# Redesigning a minibinder against a calcium-binding protein from Thermoleptolyngbya oregonensis

The binder covered a surface made of a short strand, two small helical segments and the loops around them, where nonpolar side chains lay among polar and charged ones. This surface belonged to a calcium-binding protein from Thermoleptolyngbya oregonensis, and the target sequence may represent only one domain of it. All structures and binding changes described here were computed, and none was measured.

Target sequence: MVGGPGDDVLRGGPGRDTFHLNAPGQGIDQINDFTPGVDRLRIAASDFENFQSAGPLQANRFAVGVAARTPLHRIIYNPLNGDLLYDANGSGDGVGAVQIAILPRNLSLSHSDILVM

Starting binder, 74 residues: MTKEEIIKIADKVAKKHGLSIDYINMHYTISKVLKDLSEDSVELFVSNNFPTYSEKDFDKVAKDLYKELKKAAQ

Modelled complex:
């Protein structure tokens, strides 16, 4: 699923779906129907600084909460409001963190649900 | 294996590596370890609860915790 530039609302429907997320600053897509372990989020490594090579997101790049808590964190999911953030330097101070999507609240989201291409 | 056993082992591993665990989001990650004790679920638990600030420190802590949890689960 690709929403294109700007803020879009996406639904995957039944089955296994892959949602391609915008580059930071290129809009915030809302994904209303995401199933962890079945659906995937896809991000392009070329759109993000200080990132990993292609493959499933490394666990040390992923945080659950309101902000990055280590210099290794890059993708942050807030289950209370559904925000998905990108933080290029992983600081806990919130500087440089950019929202890249809105997901459903309270997902059991993990790094394995995110594919870096 | 129980949540309490995982916490005790995690505290011991953290102390061994000179770290203090941050329990802010433990519920999410510990449930994944309880469901499936794997390198993957343990790495997620370490990423979210241990203040590991380098790739090397993360790798050492995650390997150690997985080894100790596997031993305790036998």
């Amino acid at each position: 699923m690709v929403g294109g530039p700007g803020d879009d609302v996406l639904r995957g429907g039944p089955g296994r779906d892959t949602f391609h997320l915008n580059a930071p600053g290129q809009g915030i897509d809302q994904i209303n129907d995401f199933t962890p372990g079945v659906d995937r989020l896809r991000i392009a490594a070329s759109d993000f600084e200080n990132f990993q090579s292609a493959g499933p997101l490394q666990a040390n790049r992923f945080a659950v909460g309101v902000a990055a808590r280590t210099p290794l964190h890059r993708i942050i999911y807030n289950p209370l409001n559904g925000d998905l953030l990108y933080d290029a330097n992983g600081s806990g101070d919130g500087v440089g963190a950019v929202q890249i999507a809105i997901l459903p609240r309270n997902l059991s989201l993990s790094h394995s649900d995110i594919l870096v291409m | 294996m129980t949540k309490e056993e995982i916490i005790k082992i995690a505290d011991k591993v953290a102390k061994k590596h000179g770290l203090s665990i941050d329990y802010i989001n433990m519920h999410y990650t510990i449930s994944k370890v309880l469901k499936d004790l794997s390198e993957d679920s343990v790495e997620l638990f370490v990423s979210n609860n241990f203040p590991t600030y380098s790739e090397k420190d993360f790798d050492k802590v995650a390997k150690d915790l997985y080894k100790e949890l596997k031993k305790a689960a036998q």

In the starting model, the binder's third helix ran along the target's strand at Phe62, Ala63 and Val64. Its second helix reached the target's Ser108, while its fourth helix and the preceding loop faced the stretch from Ala59 to Arg61 and the loop from Arg69 to His73. Each mutant was made from the running best and compared with it. All edits refer to the binder.

## The third helix and its flanking loops

The first mutant combined D40L, P51A and S54T, and it ranked far lower than the starting design. Asp40, in the binder's third helix, had rested against the target's His111 and formed a hydrogen bond with it. The binder's loop residues Pro51 and Ser54 had only grazed the target's Thr70 and Leu72. The mutant could not be placed on the target with confidence. Leucine cannot reproduce the aspartate's hydrogen bond, which made D40L a plausible cause, but the three edits were not separated. The starting design was kept.

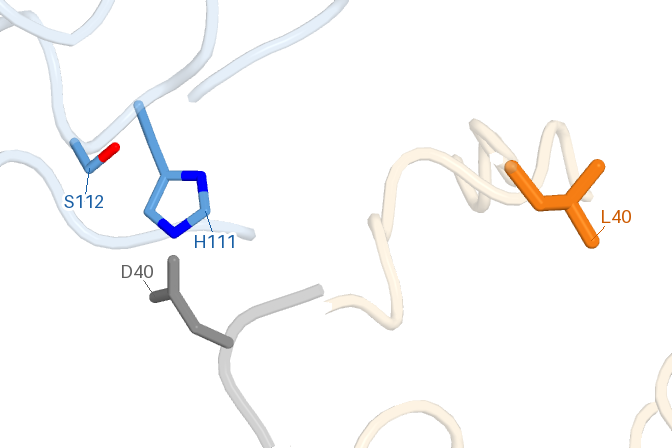
D40L near the target's His111 and Ser112, with the mutant laid onto the earlier design's pose; in the close-ups the old side chain is gray, the new one orange and target residues blue. Here and below, any dashes link polar atoms that lie close in one sampled model; the description keeps to bonds found in a majority of the models.

Y53K, in the loop between the third and fourth helices, gave a better predicted binder and became the running best. The tyrosine had lain against the target's Thr70 and Pro71, whereas the lysine only brushed Pro71 and Leu72. The binder's Glu55 also lost its hydrogen bond to the target's Asn60. These contacts did not explain the gain, although the added positive charge may have suited this edge of the interface.

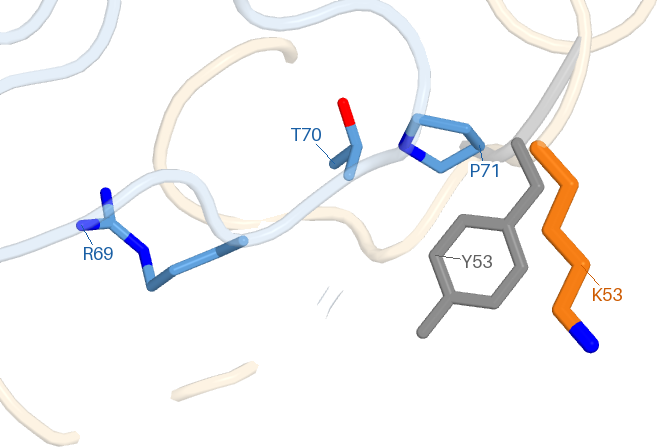
Y53K beside the target's Arg69, Thr70 and Pro71.

With S20E, the ranking was essentially unchanged. This position lay in a loop ahead of the second helix, and neither serine nor glutamate made lasting contact with the target. The new charge presumably faced solvent, and the edit was not retained.

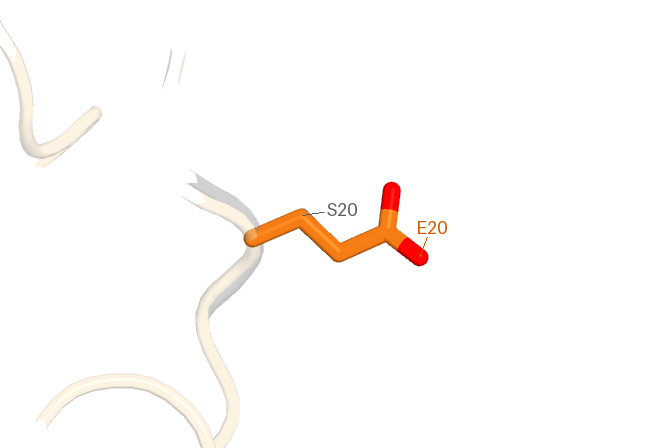
S20E, with no target residue near enough to be drawn.

## The contacts around the target's strand

Predicted binding was stronger when N25F, Y28F and E43L were introduced together. In the running best, the binder's loop residue Asn25 had held no persistent contact, but Phe25 settled against the target's Val64, Gly65, Pro79 and Leu80. In the second helix, Tyr28 had touched the target's Val64 and Ser108 and hydrogen-bonded to the backbone of Leu107 and Leu109. Phe28, lacking the hydroxyl, gave up those bonds and lay against Val64 and Pro79. In the third helix, Leu43 met the target's Ala59 and Asn60, where Glu43 had only skimmed Ala59.

Elsewhere, the binder's Asp40 and Leu44 gained contact with the target's His111, while its Lys32 and Ser47 lost some hydrogen bonding. Covering a largely nonpolar patch with aromatic rings probably helped, but no single edit could be credited. All three were carried forward.

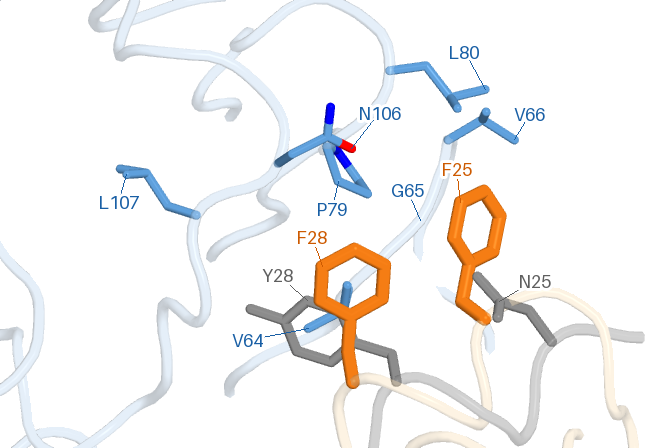
N25F and Y28F near the target's Val64, Gly65, Pro79, Leu80 and Leu107.

L44A made the design a far poorer predicted binder. Leu44, in the third helix, had fitted against the target's Phe62 and His111, while the much shorter alanine made only glancing contact with Ala59 and His111. Neighbouring contacts shifted too: the binder's Phe25 reached the target's Val66, but its Asn48 lost a hydrogen bond to the backbone of Phe62. Truncation probably left a gap beside the target's aromatic ring, and the leucine was kept.

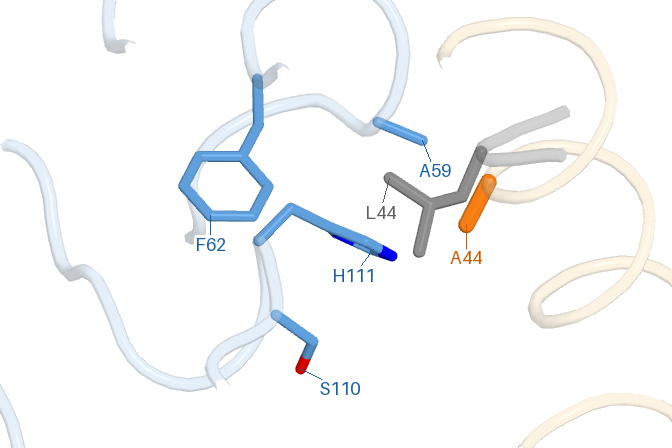
L44A among the target's Ala59, Phe62, Ser110 and His111.

The P51Y mutant ranked worse and was set aside. In the running best, Pro51 in the loop after the third helix had leaned on the target's Arg69, but the tyrosine found no stable partner. The adjacent Thr52 also lost its backbone hydrogen bond with Arg69, although the binder's Lys32 gained contact with the target's Ser108 and Ser110. Proline restricts backbone geometry, so it may have held this loop in a shape that suited the target.

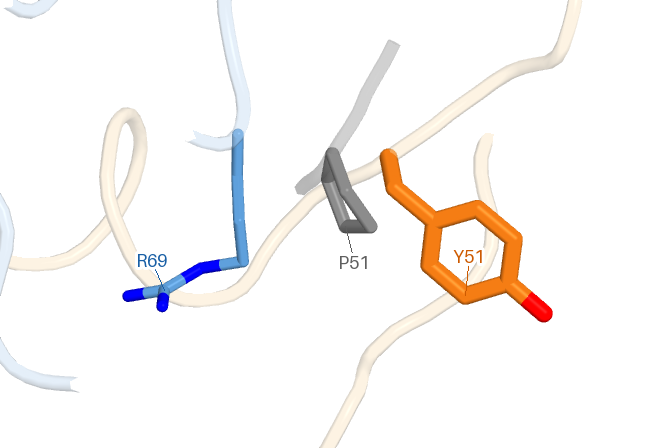
P51Y near the target's Arg69.

L44F was predicted to bind worse than the running best. The phenylalanine preserved the leucine's contacts with the target's Phe62 and His111 and extended to Val64 and Ser110. Meanwhile, the binder's Lys32 exchanged its hydrogen bond to the backbone of the target's Ser108 for one to Ser110. Wider contact thus brought no benefit. Together with the milder loss here than for alanine, this suggested a site that needed filling but fitted leucine better than a rigid ring. Leu44 again stayed.

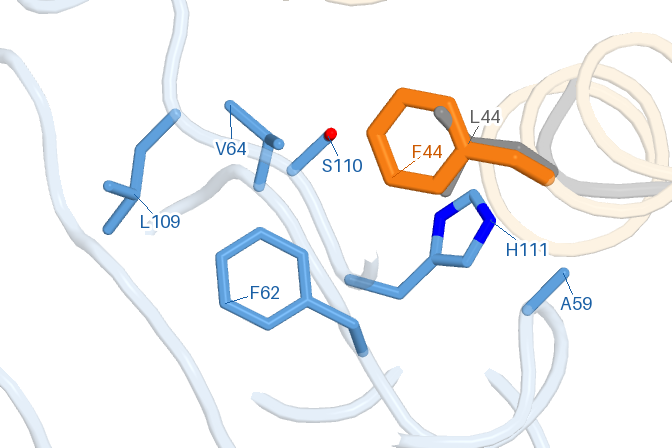
L44F among the target's Phe62, Val64, Ser110 and His111.

## The target's Arg69 loop and the residues facing it

T52V ranked higher and was adopted into the running best. The backbone of the binder's loop residue Thr52 had hydrogen-bonded with the target's Arg69 and Ser91, whereas Val52 only lightly touched Thr70, Pro71 and Leu72. Other contacts rearranged. The binder's Ile24 came to rest on the target's Arg69, and its Ser47 recovered hydrogen bonds to His73 and the backbone of Phe62. Its Leu43 and Ser47 drew away from the target's Asn60, and its Asn48 lost the bond to the Phe62 backbone. Valine resembles threonine in shape but has no hydroxyl, and the benefit may have come indirectly, through a reseating of the binder.

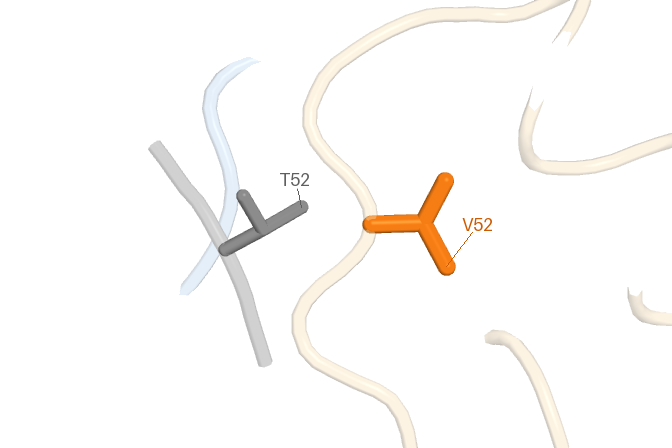
T52V, with the old binder laid onto the new pose and no target residue close enough to be drawn.

Predicted binding was far weaker with N48F. Asn48, in the third helix, had linked two parts of the target, lying against Val64 and hydrogen-bonding to its backbone while also bonding to Arg69. No reliable pose emerged for the mutant. An asparagine amide can both donate and accept hydrogen bonds, whereas a phenyl ring offers neither and needs more room, so lost bonds and crowding could both have contributed. The asparagine was retained.

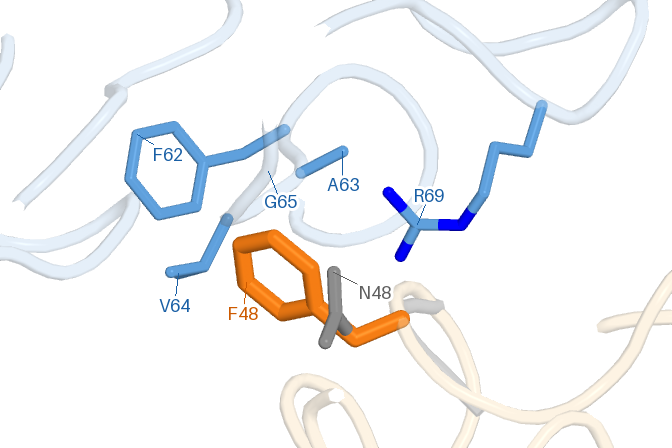
N48F near the target's Phe62, Ala63, Val64, Gly65 and Arg69, with the mutant laid onto the earlier design's pose.

D22N left the design ranking about level with the running best. The binder's loop residue Asp22 had formed a salt bridge with the target's Arg69, which the neutral asparagine scarcely reached. The ion pair apparently contributed little, as is common for salt bridges exposed to water. The edit was not taken forward.

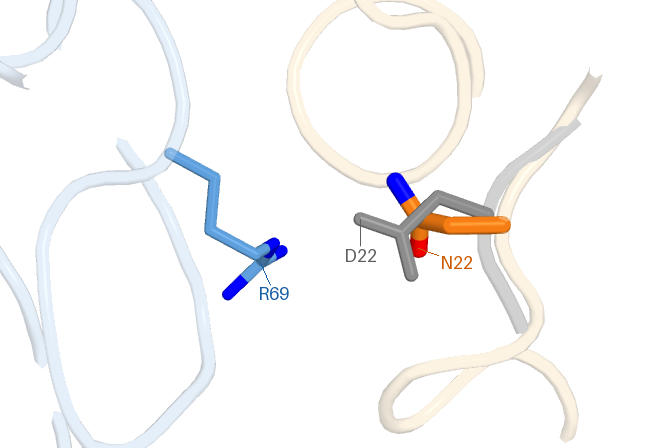
D22N beside the target's Arg69.

The E55F mutant ranked far worse. Glu55, in the fourth helix, had formed a salt bridge with the target's Arg61, and the phenylalanine instead lay against Leu72. The binder's Ser47 lost its hydrogen bonds to the backbone of the target's Ala59 and Phe62, and its Ile24 left Arg69, although some earlier contacts with Asn60 and Phe62 returned. This salt bridge, unlike the one from Asp22, may have helped to position the binder, though the bulky ring could also have displaced it. Glu55 was kept.

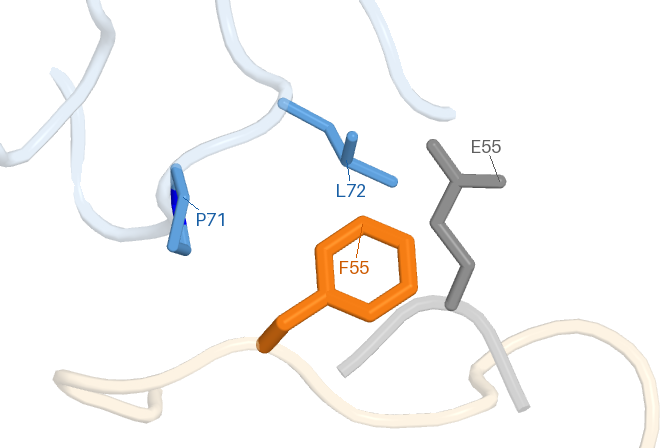
E55F near the target's Pro71 and Leu72, with the old binder laid onto the new pose.

I24E made no appreciable difference to predicted binding. At this loop position the glutamate rested against the target's Arg69 much as the isoleucine had, and no salt bridge appeared. Placing an acid beside an arginine was therefore not sufficient for a gain, and the running best kept Ile24.

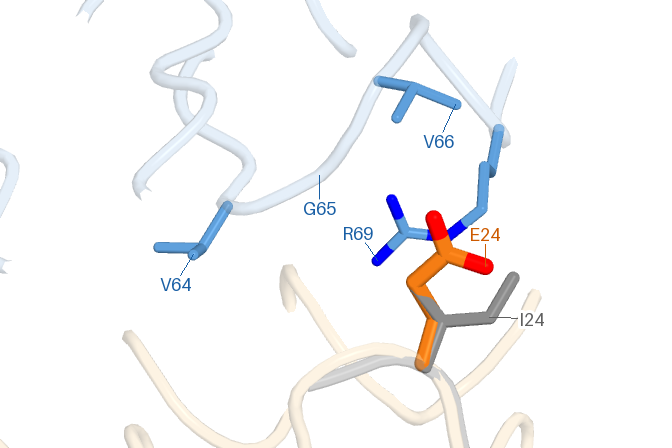
I24E near the target's Val64, Gly65, Val66 and Arg69.

## The fourth helix and the loop leading into it

K53E was predicted to bind far worse and was discarded. Both the lysine and the glutamate lay against the target's Pro71, and the only contact lost was that of the binder's Ile24 with the target's Arg69. So small a change in contacts hardly accounted for the result. Since lysine had earlier outranked tyrosine here, a longer-range preference for positive over negative charge was a reasonable inference.

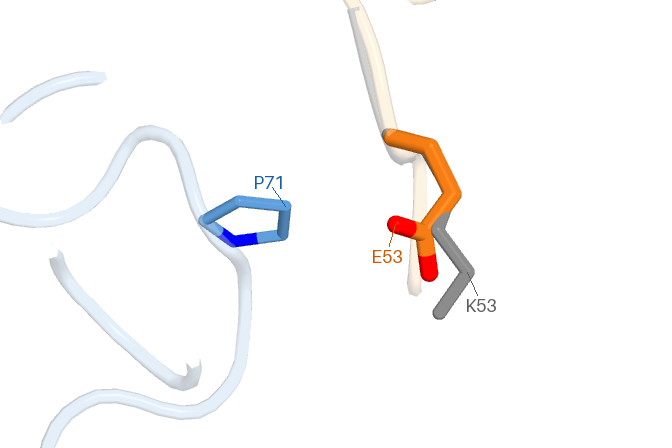
K53E beside the target's Pro71.

The K53R mutant ranked much the same as the running best. Arginine maintained the contact with the target's Pro71, although the binder's Ser47 lost a hydrogen bond to the target's His73. The equivalence of the two basic residues supported the idea that charge mattered more than exact shape at this position. Lys53 remained.

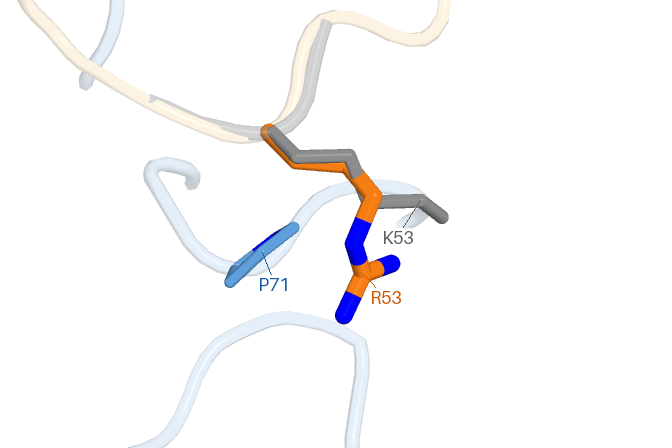
K53R beside the target's Pro71.

S54D yielded neither a better nor a poorer predicted binder. Serine and aspartate alike made only marginal contact with the target's Leu72 from the end of the loop, while the binder's Glu55 gained contact with that leucine. Any penalty for negative charge thus seemed not to extend from position 53 to its neighbour. The edit was not kept.

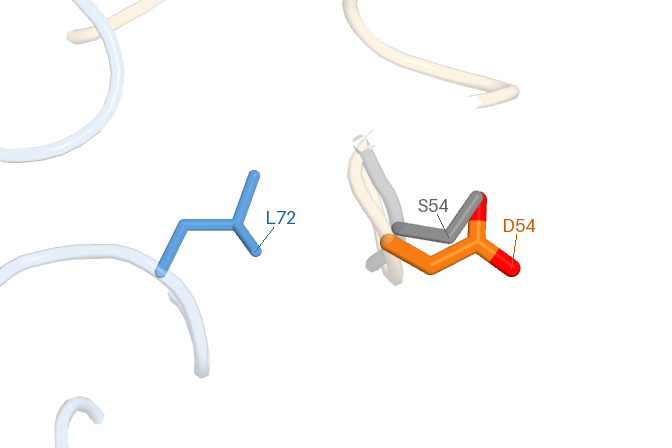
S54D near the target's Leu72.

Combining L44M, E55L and F58M produced a mutant that ranked far lower. In the running best, Leu44 of the third helix had rested on the target's Phe62. In the fourth helix, Glu55 had paired with the target's Arg61, and Phe58 had covered Ala59 and Asn60. The mutant's position on the target could not be predicted with confidence. It lacked the salt bridge's acidic partner and had flexible methionines in place of two more shape-defined side chains. The result agreed with the earlier sensitivity of positions 44 and 55, but could not be assigned to any one edit, and none was retained.

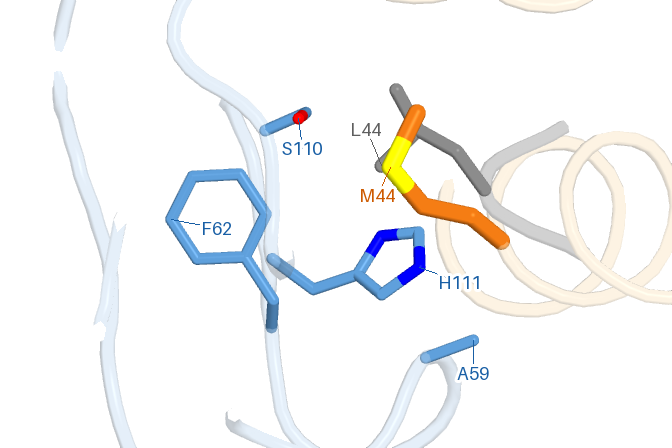
L44M among the target's Ala59, Phe62, Ser110 and His111.

## The interface as a whole

The best design overall was the one obtained with T52V, which carried N25F, Y28F, E43L, T52V and Y53K. It ranked far better than the starting design, and its interface was predicted with confidence.

Final binder: MTKEEIIKIADKVAKKHGLSIDYIFMHFTISKVLKDLSEDSVLLFVSNNFPVKSEKDFDKVAKDLYKELKKAAQ

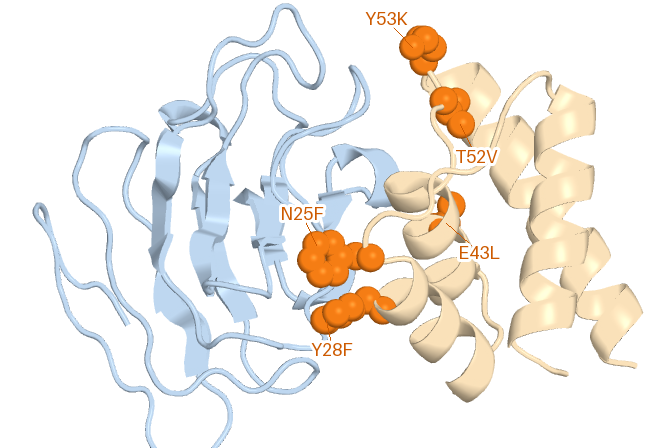
The final complex, with the target in pale blue, the binder in pale orange and the side chains that differ from the start as orange spheres.

The predictions favored an interface centred on the binder's third helix, with a leucine at position 44 against the target's Phe62 and an asparagine at 48 bonding to the Val64 backbone and Arg69. Glutamate was preferred at 55, opposite the target's Arg61, and lysine or arginine at 53, beside Pro71. Proline at 51 and valine at 52 suited the intervening loop. Phenylalanines at 25 and 28, over the target's patch of Val64, Pro79 and Leu80, were favored as a set with Leu43, although that leucine held no firm contact in the final model.

The modelled interface also relied on contacts that were never tested singly: the binder's Lys32 with the target's Ser108, Asp40 with His111, Ser47 with His73 and the backbone of Ala59 and Phe62, and Phe58 with Ala59 and Asn60. Positions 20, 22, 24 and 54 tolerated the edits tried without gaining from them. The predictions argued against either shrinking Leu44 or enlarging it to a ring, against aromatic residues at 48, 51 and 55, and against a negative charge at 53.